Sequence variants of a minibinder against a Vibrio nucleotidyl transferase domain protein

The target was a polymerase nucleotidyl transferase domain-containing protein from Vibrio.

Target sequence: MNMIELREKDLLAITELAQKHLVKGTELWAYGSRVKGTALDTSDLDLVMFTPEGEVNDLPEFLSALQHSNIPIFVQIFDWNYLPQAFKDNFQLKNERLLVV

Starting binder sequence: MKYEIIIFIGNEELRLSQKEVDRIVKRLDGGEPSQYLFEFKGKPYHILFVIENDEPAIKISKKQKDIKEVIFRPKQ

The predicted pose of the binder on its target:
């Protein structure tokens, strides 16, 4: 059973950039169509970012690096700490961890 | 209904294209958060649009001090 519908090449590219730009221990978790089995090749990759306690990530800088890469899909990343509770409740129903930095 | 989004940053006013605004609105209508990533004077910035308490809300990290205001409203 495939956990996240994403091309292996794109996963590798995202992982490389995450290791370069994000604080060690940061987790990226997928939700939405690519976890529900409804994704198209052109679907956004929707991720939630969990920053380790006491650490700070520069999310705009990481998103800029993704945008300037060869990754052909839009990668959206939402900092868990800014998300409303209703979203958090729905997120917990269906999600998969993409990577740990 | 058409919307406009205007970012006041530094001493400037940046208007999102209608294509960008429509993409944000479409996600919000579906109950999903939407981000907008842009550059200003060589530095990247990020605005998060969410639905909170059944209304659109705009989230901006405190570190992005150059962003003075973001307006999200119907055109006309």
């Amino acid at each position: 059973m495939n956990m996240i519908e994403l091309r292996e090449k794109d996963l590798l590219a995202i992982t490389e950039l995450a290791q370069k730009h994000l604080v060690k221990g940061t987790e990226l978790w997928a939700y939405g169509s690519r976890v529900k089995g409804t994704a198209l090749d052109t679907s956004d990759l929707d991720l939630v970012m969990f920053t380790p306690e006491g650490e700070v990530n520069d999310l705009p800088e990481f998103l800029s690096a993704l945008q300037h890469s060869n990754i052909p899909i839009f990668v959206q990343i939402f900092d868990w700490n800014y998300l409303p509770q209703a979203f958090k409740d729905n997120f917990q129903l269906k999600n998969e961890r993409l990577l740990v930095v | 209904m058409k919307y406009e989004i205007i970012i006041f940053i530094g001493n400037e006013e940046l208007r999102l294209s209608q294509k960008e605004v429509d993409r944000i609105v479409k996600r919000l209508d579906g109950g999903e958060p939407s981000q907008y990533l842009f550059e200003f004077k060589g530095k990247p910035y990020h605005i998060l649009f969410v639905i909170e308490n059944d209304e659109p809300a705009i989230k901006i990290s405190k570190k992005q001090k150059d962003i003075k205001e973001v307006i999200f409203r119907p055109k006309q």

All structures and outcomes described here were computed, and none was checked by experiment.

The first variant, K59A, came out behind the starting sequence in the prediction. Lys59, in the binder's fifth strand, lay against target Tyr82. Alanine still reached that residue, and binder Arg23 gained a contact with target Phe74. The long lysine side chain may have covered the aromatic ring better than a methyl group could. The starting design remained the parent sequence.

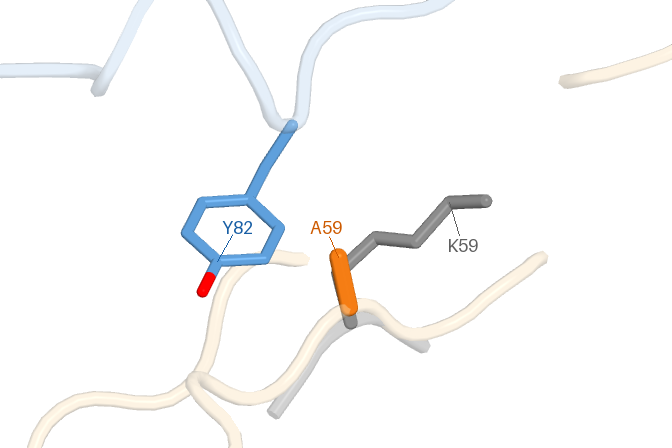
Binder edit K59A beside target Tyr82, with the old side chain in gray, the new one in orange and the target in blue. Only one of the repeated predictions is pictured each time, with dashes for its possible hydrogen bonds; the description keeps to bonds found in a majority of the models.

L37F, in the third strand, was predicted to be neutral. Leucine rested on target Leu63 and Gln67, and phenylalanine extended this to Pro60 and Ser64 on the same helix. Elsewhere, binder Glu32 and Glu39 formed hydrogen bonds to target Tyr31 and Ser64, respectively, and binder His46 met target Leu59. The site evidently had room for a ring, but the added contacts brought no advantage, and leucine was retained.

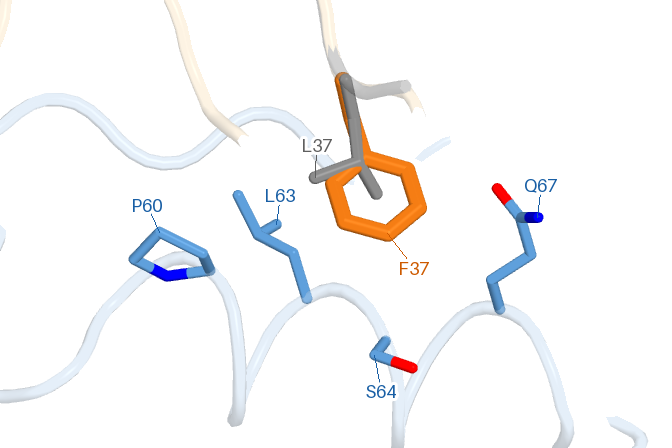
L37F with target Pro60, Leu63, Ser64 and Gln67.

The E39I variant was a poorer predicted binder than the parent sequence. Glu39, also in the third strand, only grazed target Ser64 and His68. Isoleucine kept just the faint contact with Ser64, which binder Leu37 now touched as well. Such marginal contacts explained little, although a polar side chain may suit this edge of the interface better.

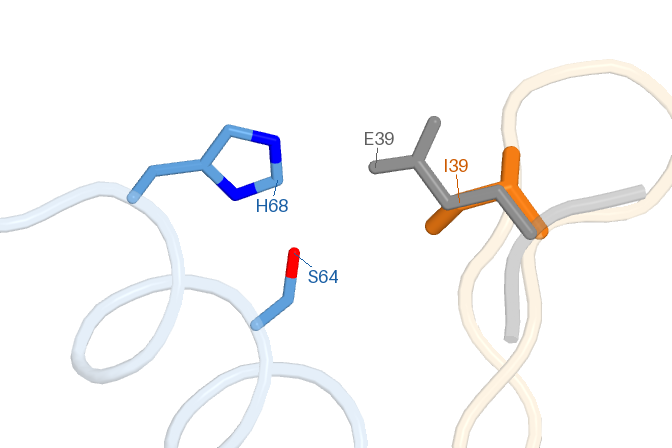
E39I with target Ser64 and His68.

P33Y was predicted to be strongly deleterious. Pro33, in a binder loop, nestled against a hydrophobic patch formed by target Phe78, Leu83 and Phe87. With tyrosine there, the binder could not be placed reliably on the target. The larger ring may not have fitted the patch, or the loop may have depended on the backbone restraint that proline provides.

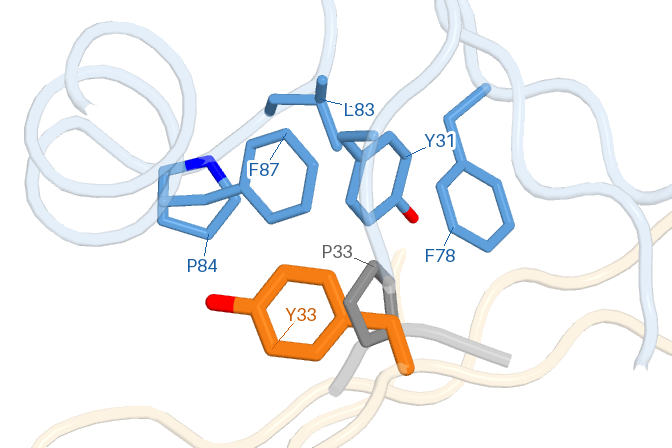
P33Y with target Tyr31, Phe78, Leu83, Pro84 and Phe87.

With Q35T, the binder came out far ahead in the prediction. Gln35, in the third strand, had touched target Leu63 and Gln76 and hydrogen-bonded to the backbone of Val75 and Ile77. Threonine gave up the Leu63, Val75 and Ile77 contacts but kept a backbone hydrogen bond to Gln76, added a side-chain bond to it and lay against Phe78. Binder Glu32, Leu37 and His46 also gained contacts with target Tyr31, Ser64 and Leu59, respectively. Threonine favors strand conformations and carries both a hydroxyl and a methyl group, which plausibly suited the polar and aromatic residues of this target strand. The variant became the parent sequence.

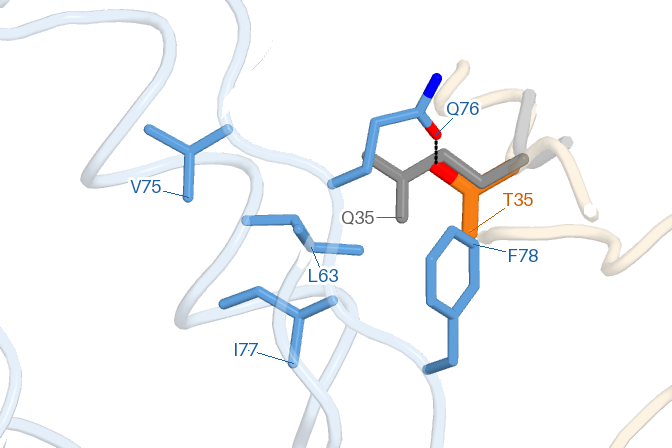
Q35T with target Leu63, Val75, Gln76, Ile77 and Phe78.

E32A gave a poorer predicted binder. Glu32, a binder loop residue, hydrogen-bonded to target Tyr31 but also sat near the like charge of target Asp46. Alanine made no lasting contact with the target, and binder Leu37 lost its contact with target Ser64. The hydrogen bond was apparently worth more than relief from the repulsion, and the edit was dropped.

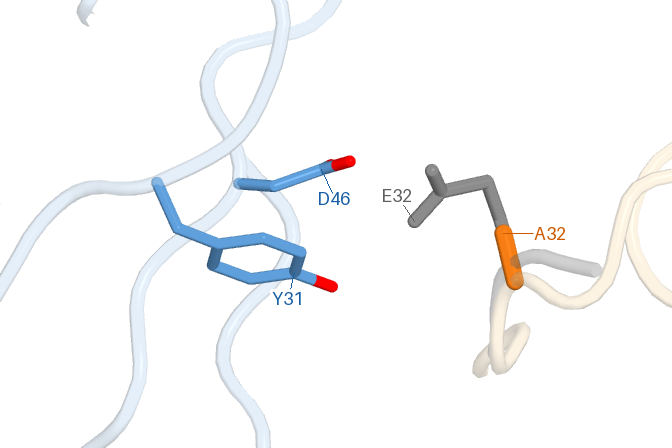
E32A with target Tyr31 and Asp46.

The paired edits R15E and K63E were predicted to be beneficial. Position 15, in the binder's second strand, had no steady contact with the target either way, while loop position 63 touched target Val56 as both lysine and glutamate. Nearby, binder Ser61 came to rest against target Tyr82, and the backbone of binder Lys62 hydrogen-bonded to that tyrosine. Binder Arg23 lost its salt bridge to target Asp44. Closer seating of the loop may have accounted for the gain, but neither edit was tested alone. Both were carried into the parent sequence.

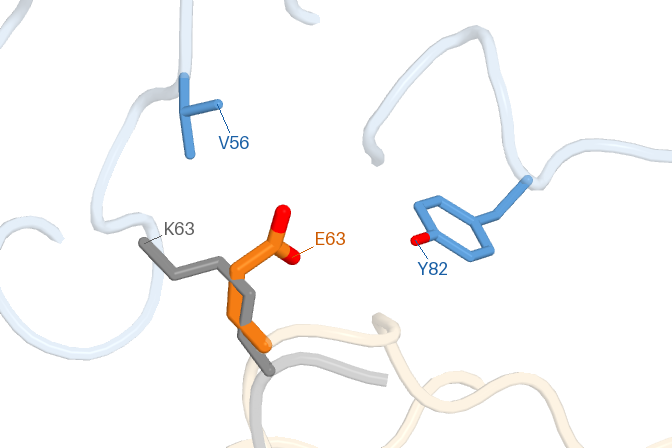
K63E with target Val56 and Tyr82.

S61D fell far behind this parent sequence in the prediction. Binder Ser61 had lain against target Tyr82, and the aspartate variant yielded no trustworthy model of the complex. A larger, charged group may have been hard to accommodate beside the ring, particularly in a loop that already carried Glu63.

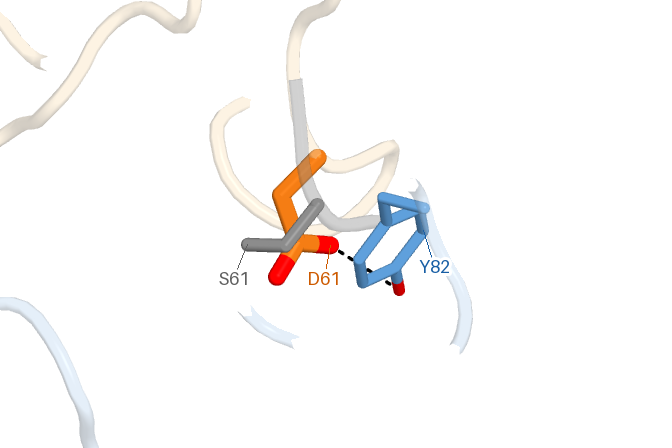
S61D with target Tyr82.

The E52R variant was a much poorer predicted binder. Glu52, in the binder's fourth strand, contacted target Pro84, whereas with arginine the position of the binder became uncertain. No salt bridge had been present to break, so the original contact did not explain the size of the loss. The added length or the reversed charge could have been responsible.

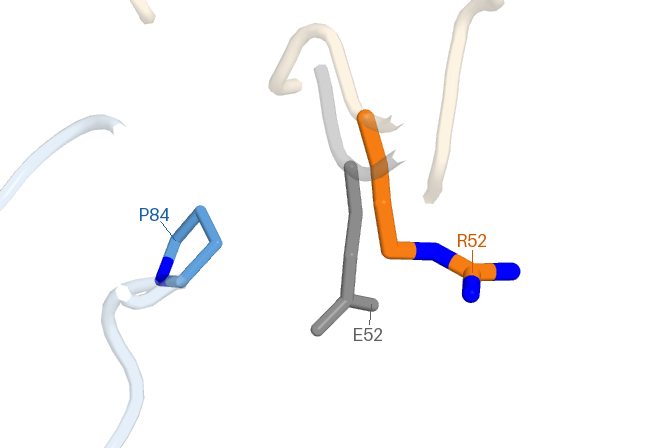
E52R with target Pro84.

Together, E32I and E39M were predicted to be highly deleterious, and no dependable binding arrangement emerged. Isoleucine could not supply the hydrogen bond from binder Glu32 to target Tyr31, and methionine replaced the glutamate that skimmed target Ser64 and His68. Nonpolar replacements at each position had already fared poorly, but the effect here could not be divided between the two edits.

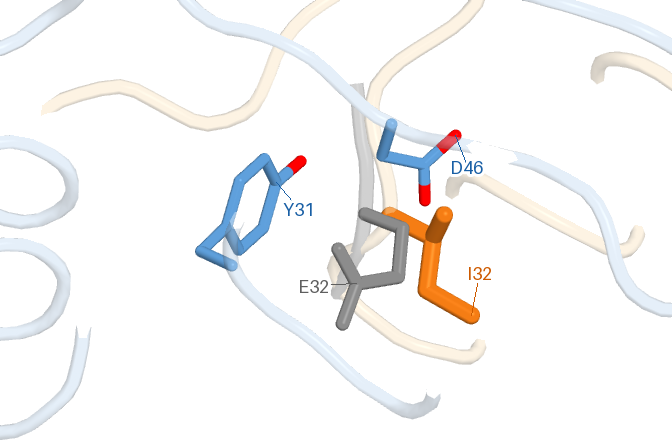
E32I with target Tyr31 and Asp46, shown with the variant laid onto the earlier design's pose.

V50L came out behind in the prediction. Valine and leucine at this site in the fourth strand both touched target Pro84, but in the variant the neighboring binder residue Leu48 lost its contact with target Tyr82. The longer side chain may have nudged the strand away from the tyrosine, so valine stayed.

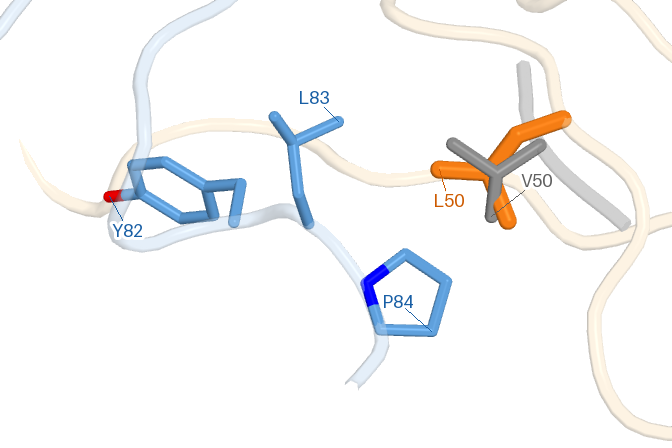
V50L with target Tyr82, Leu83 and Pro84.

E52D left predicted binding essentially unchanged. Aspartate maintained the contact with target Pro84, and the other contacts stayed as they were. Taken with E52R, this suggested that the position tolerated a shorter acidic side chain but not a long basic one. The parent sequence kept Glu52.

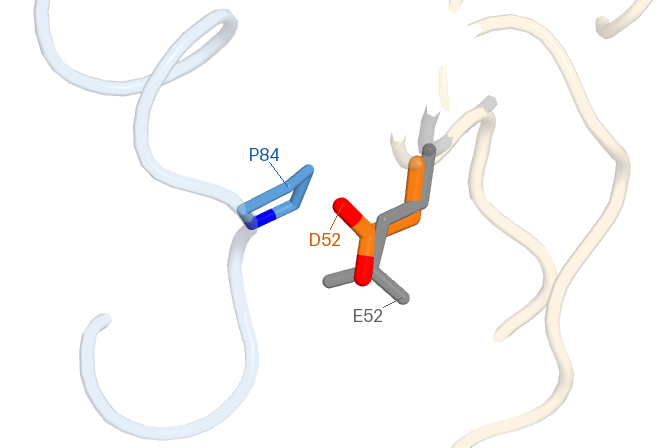
E52D with target Pro84.

The edit T35E was predicted to be deleterious. Glutamate still lay against target Phe78 but lost threonine's hydrogen bonds to Gln76. Arg27, in the binder's first helix, also lost its salt bridges to target Asp44 and Asp46. A new contact between binder Gln64 and target Pro60 did not compensate, nor did the separation of binder Glu32 from target Asp46. Since glutamine and glutamate both trailed threonine, a short, branched side chain seemed the better fit here.

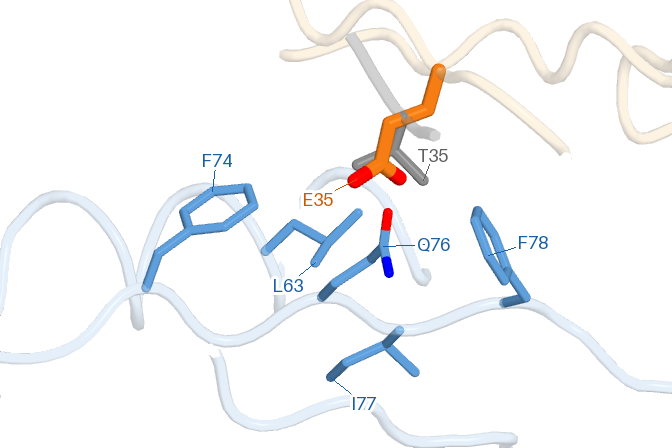
T35E with target Leu63, Phe74, Gln76, Ile77 and Phe78.

H46D produced a better predicted binder. His46, in the binder's fourth strand, had contacted Leu59, Pro60 and Leu63 on the target helix, and aspartate kept only Pro60 and Leu63. The contacts did not account for the gain, since a charged group would not ordinarily be preferred beside these nonpolar residues. The smaller side chain may have eased crowding. The edit joined the parent sequence.

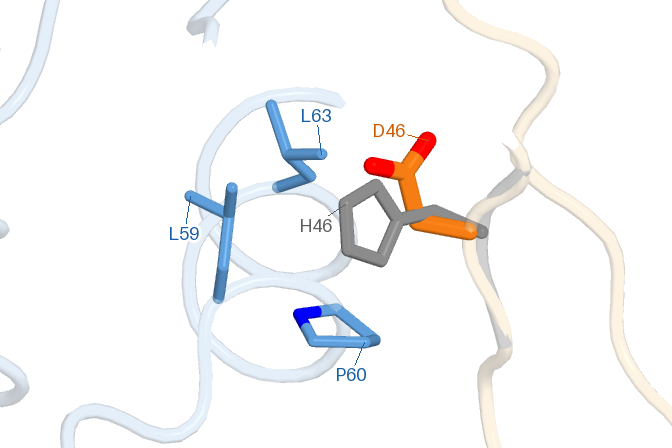
Binder edit H46D with target Leu59, Pro60 and Leu63.

K59V came out far behind in the prediction. Valine, like lysine, touched target Tyr82, but binder Glu63 lost its contact with target Val56. As with the earlier alanine edit, merely reaching the tyrosine was insufficient. The length or positive charge of lysine may have mattered, perhaps also for positioning the adjoining binder loop.

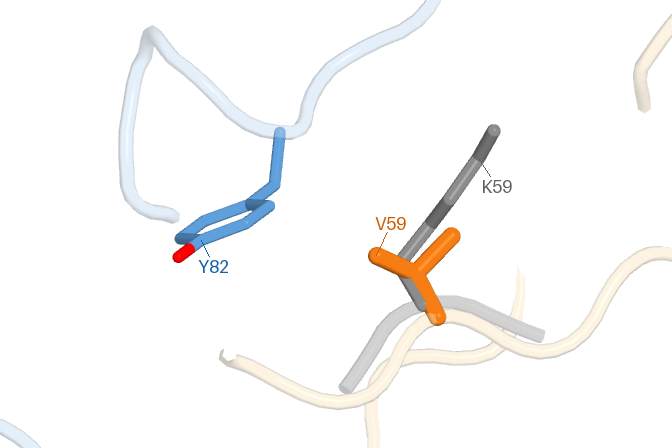
K59V with target Tyr82.

Combining R27Y with L48F gave a far poorer predicted binder, for which no convincing complex was obtained. Binder Arg27 had formed salt bridges to target Asp44 and Asp46 and leaned on Gln76, while binder Leu48 sat against target Phe78 and Tyr82. Tyrosine could not replace the positive charge, and phenylalanine may have crowded the aromatic residues. Either edit, or both, could have caused the loss.

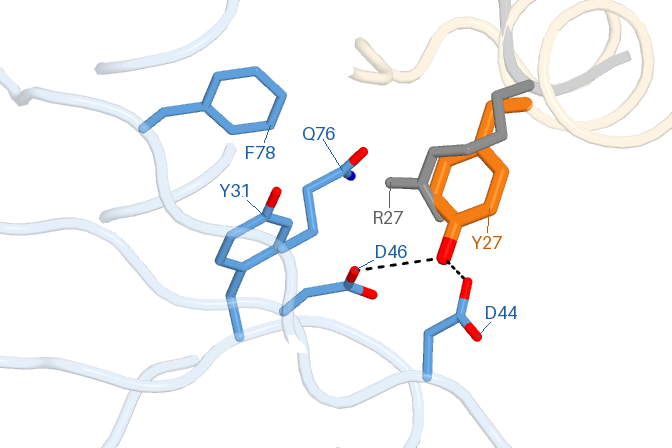
R27Y with target Tyr31, Asp44, Asp46, Gln76 and Phe78.

The best design overall carried R15E, Q35T, H46D and K63E. It came out far ahead of the starting sequence in the prediction, and its interface was modelled with confidence.

Final binder sequence: MKYEIIIFIGNEELELSQKEVDRIVKRLDGGEPSTYLFEFKGKPYDILFVIENDEPAIKISKEQKDIKEVIFRPKQ

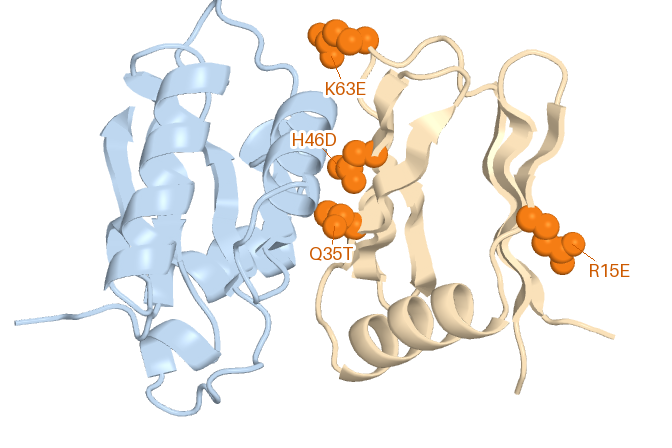
The whole final complex, with the target in pale blue, the binder in pale orange and the side chains that differ from the start as orange spheres.

Overall, the predictions favored compact side chains against the target's strand and the hydrophobic surface beside it. On the binder, these were threonine at position 35 for target Gln76 and Phe78, proline at 33 for Phe78, Leu83 and Phe87, and valine at 50 for Pro84. Binder Leu48 spanned target Phe78 and Tyr82, and that tyrosine was best served by lysine at 59 and serine at 61, together with the backbone of Lys62. The target helix from Pro60 to Gln67 was covered by binder Leu37, Pro44 and Asp46, with phenylalanine an equal alternative at 37.

Among the charged positions, the favored design kept binder Arg27 facing target Asp44 and Asp46, although that arginine was never edited alone. The predictions preferred glutamate at 32 for its bond to target Tyr31, glutamate at 39 and either acidic residue at 52, and supported Glu15 and Glu63 only as a pair. They argued against added bulk at binder positions 33 and 50, long side chains at 35, short ones at 59, aspartate at 61, arginine at 52 and nonpolar replacements at 32 or 39.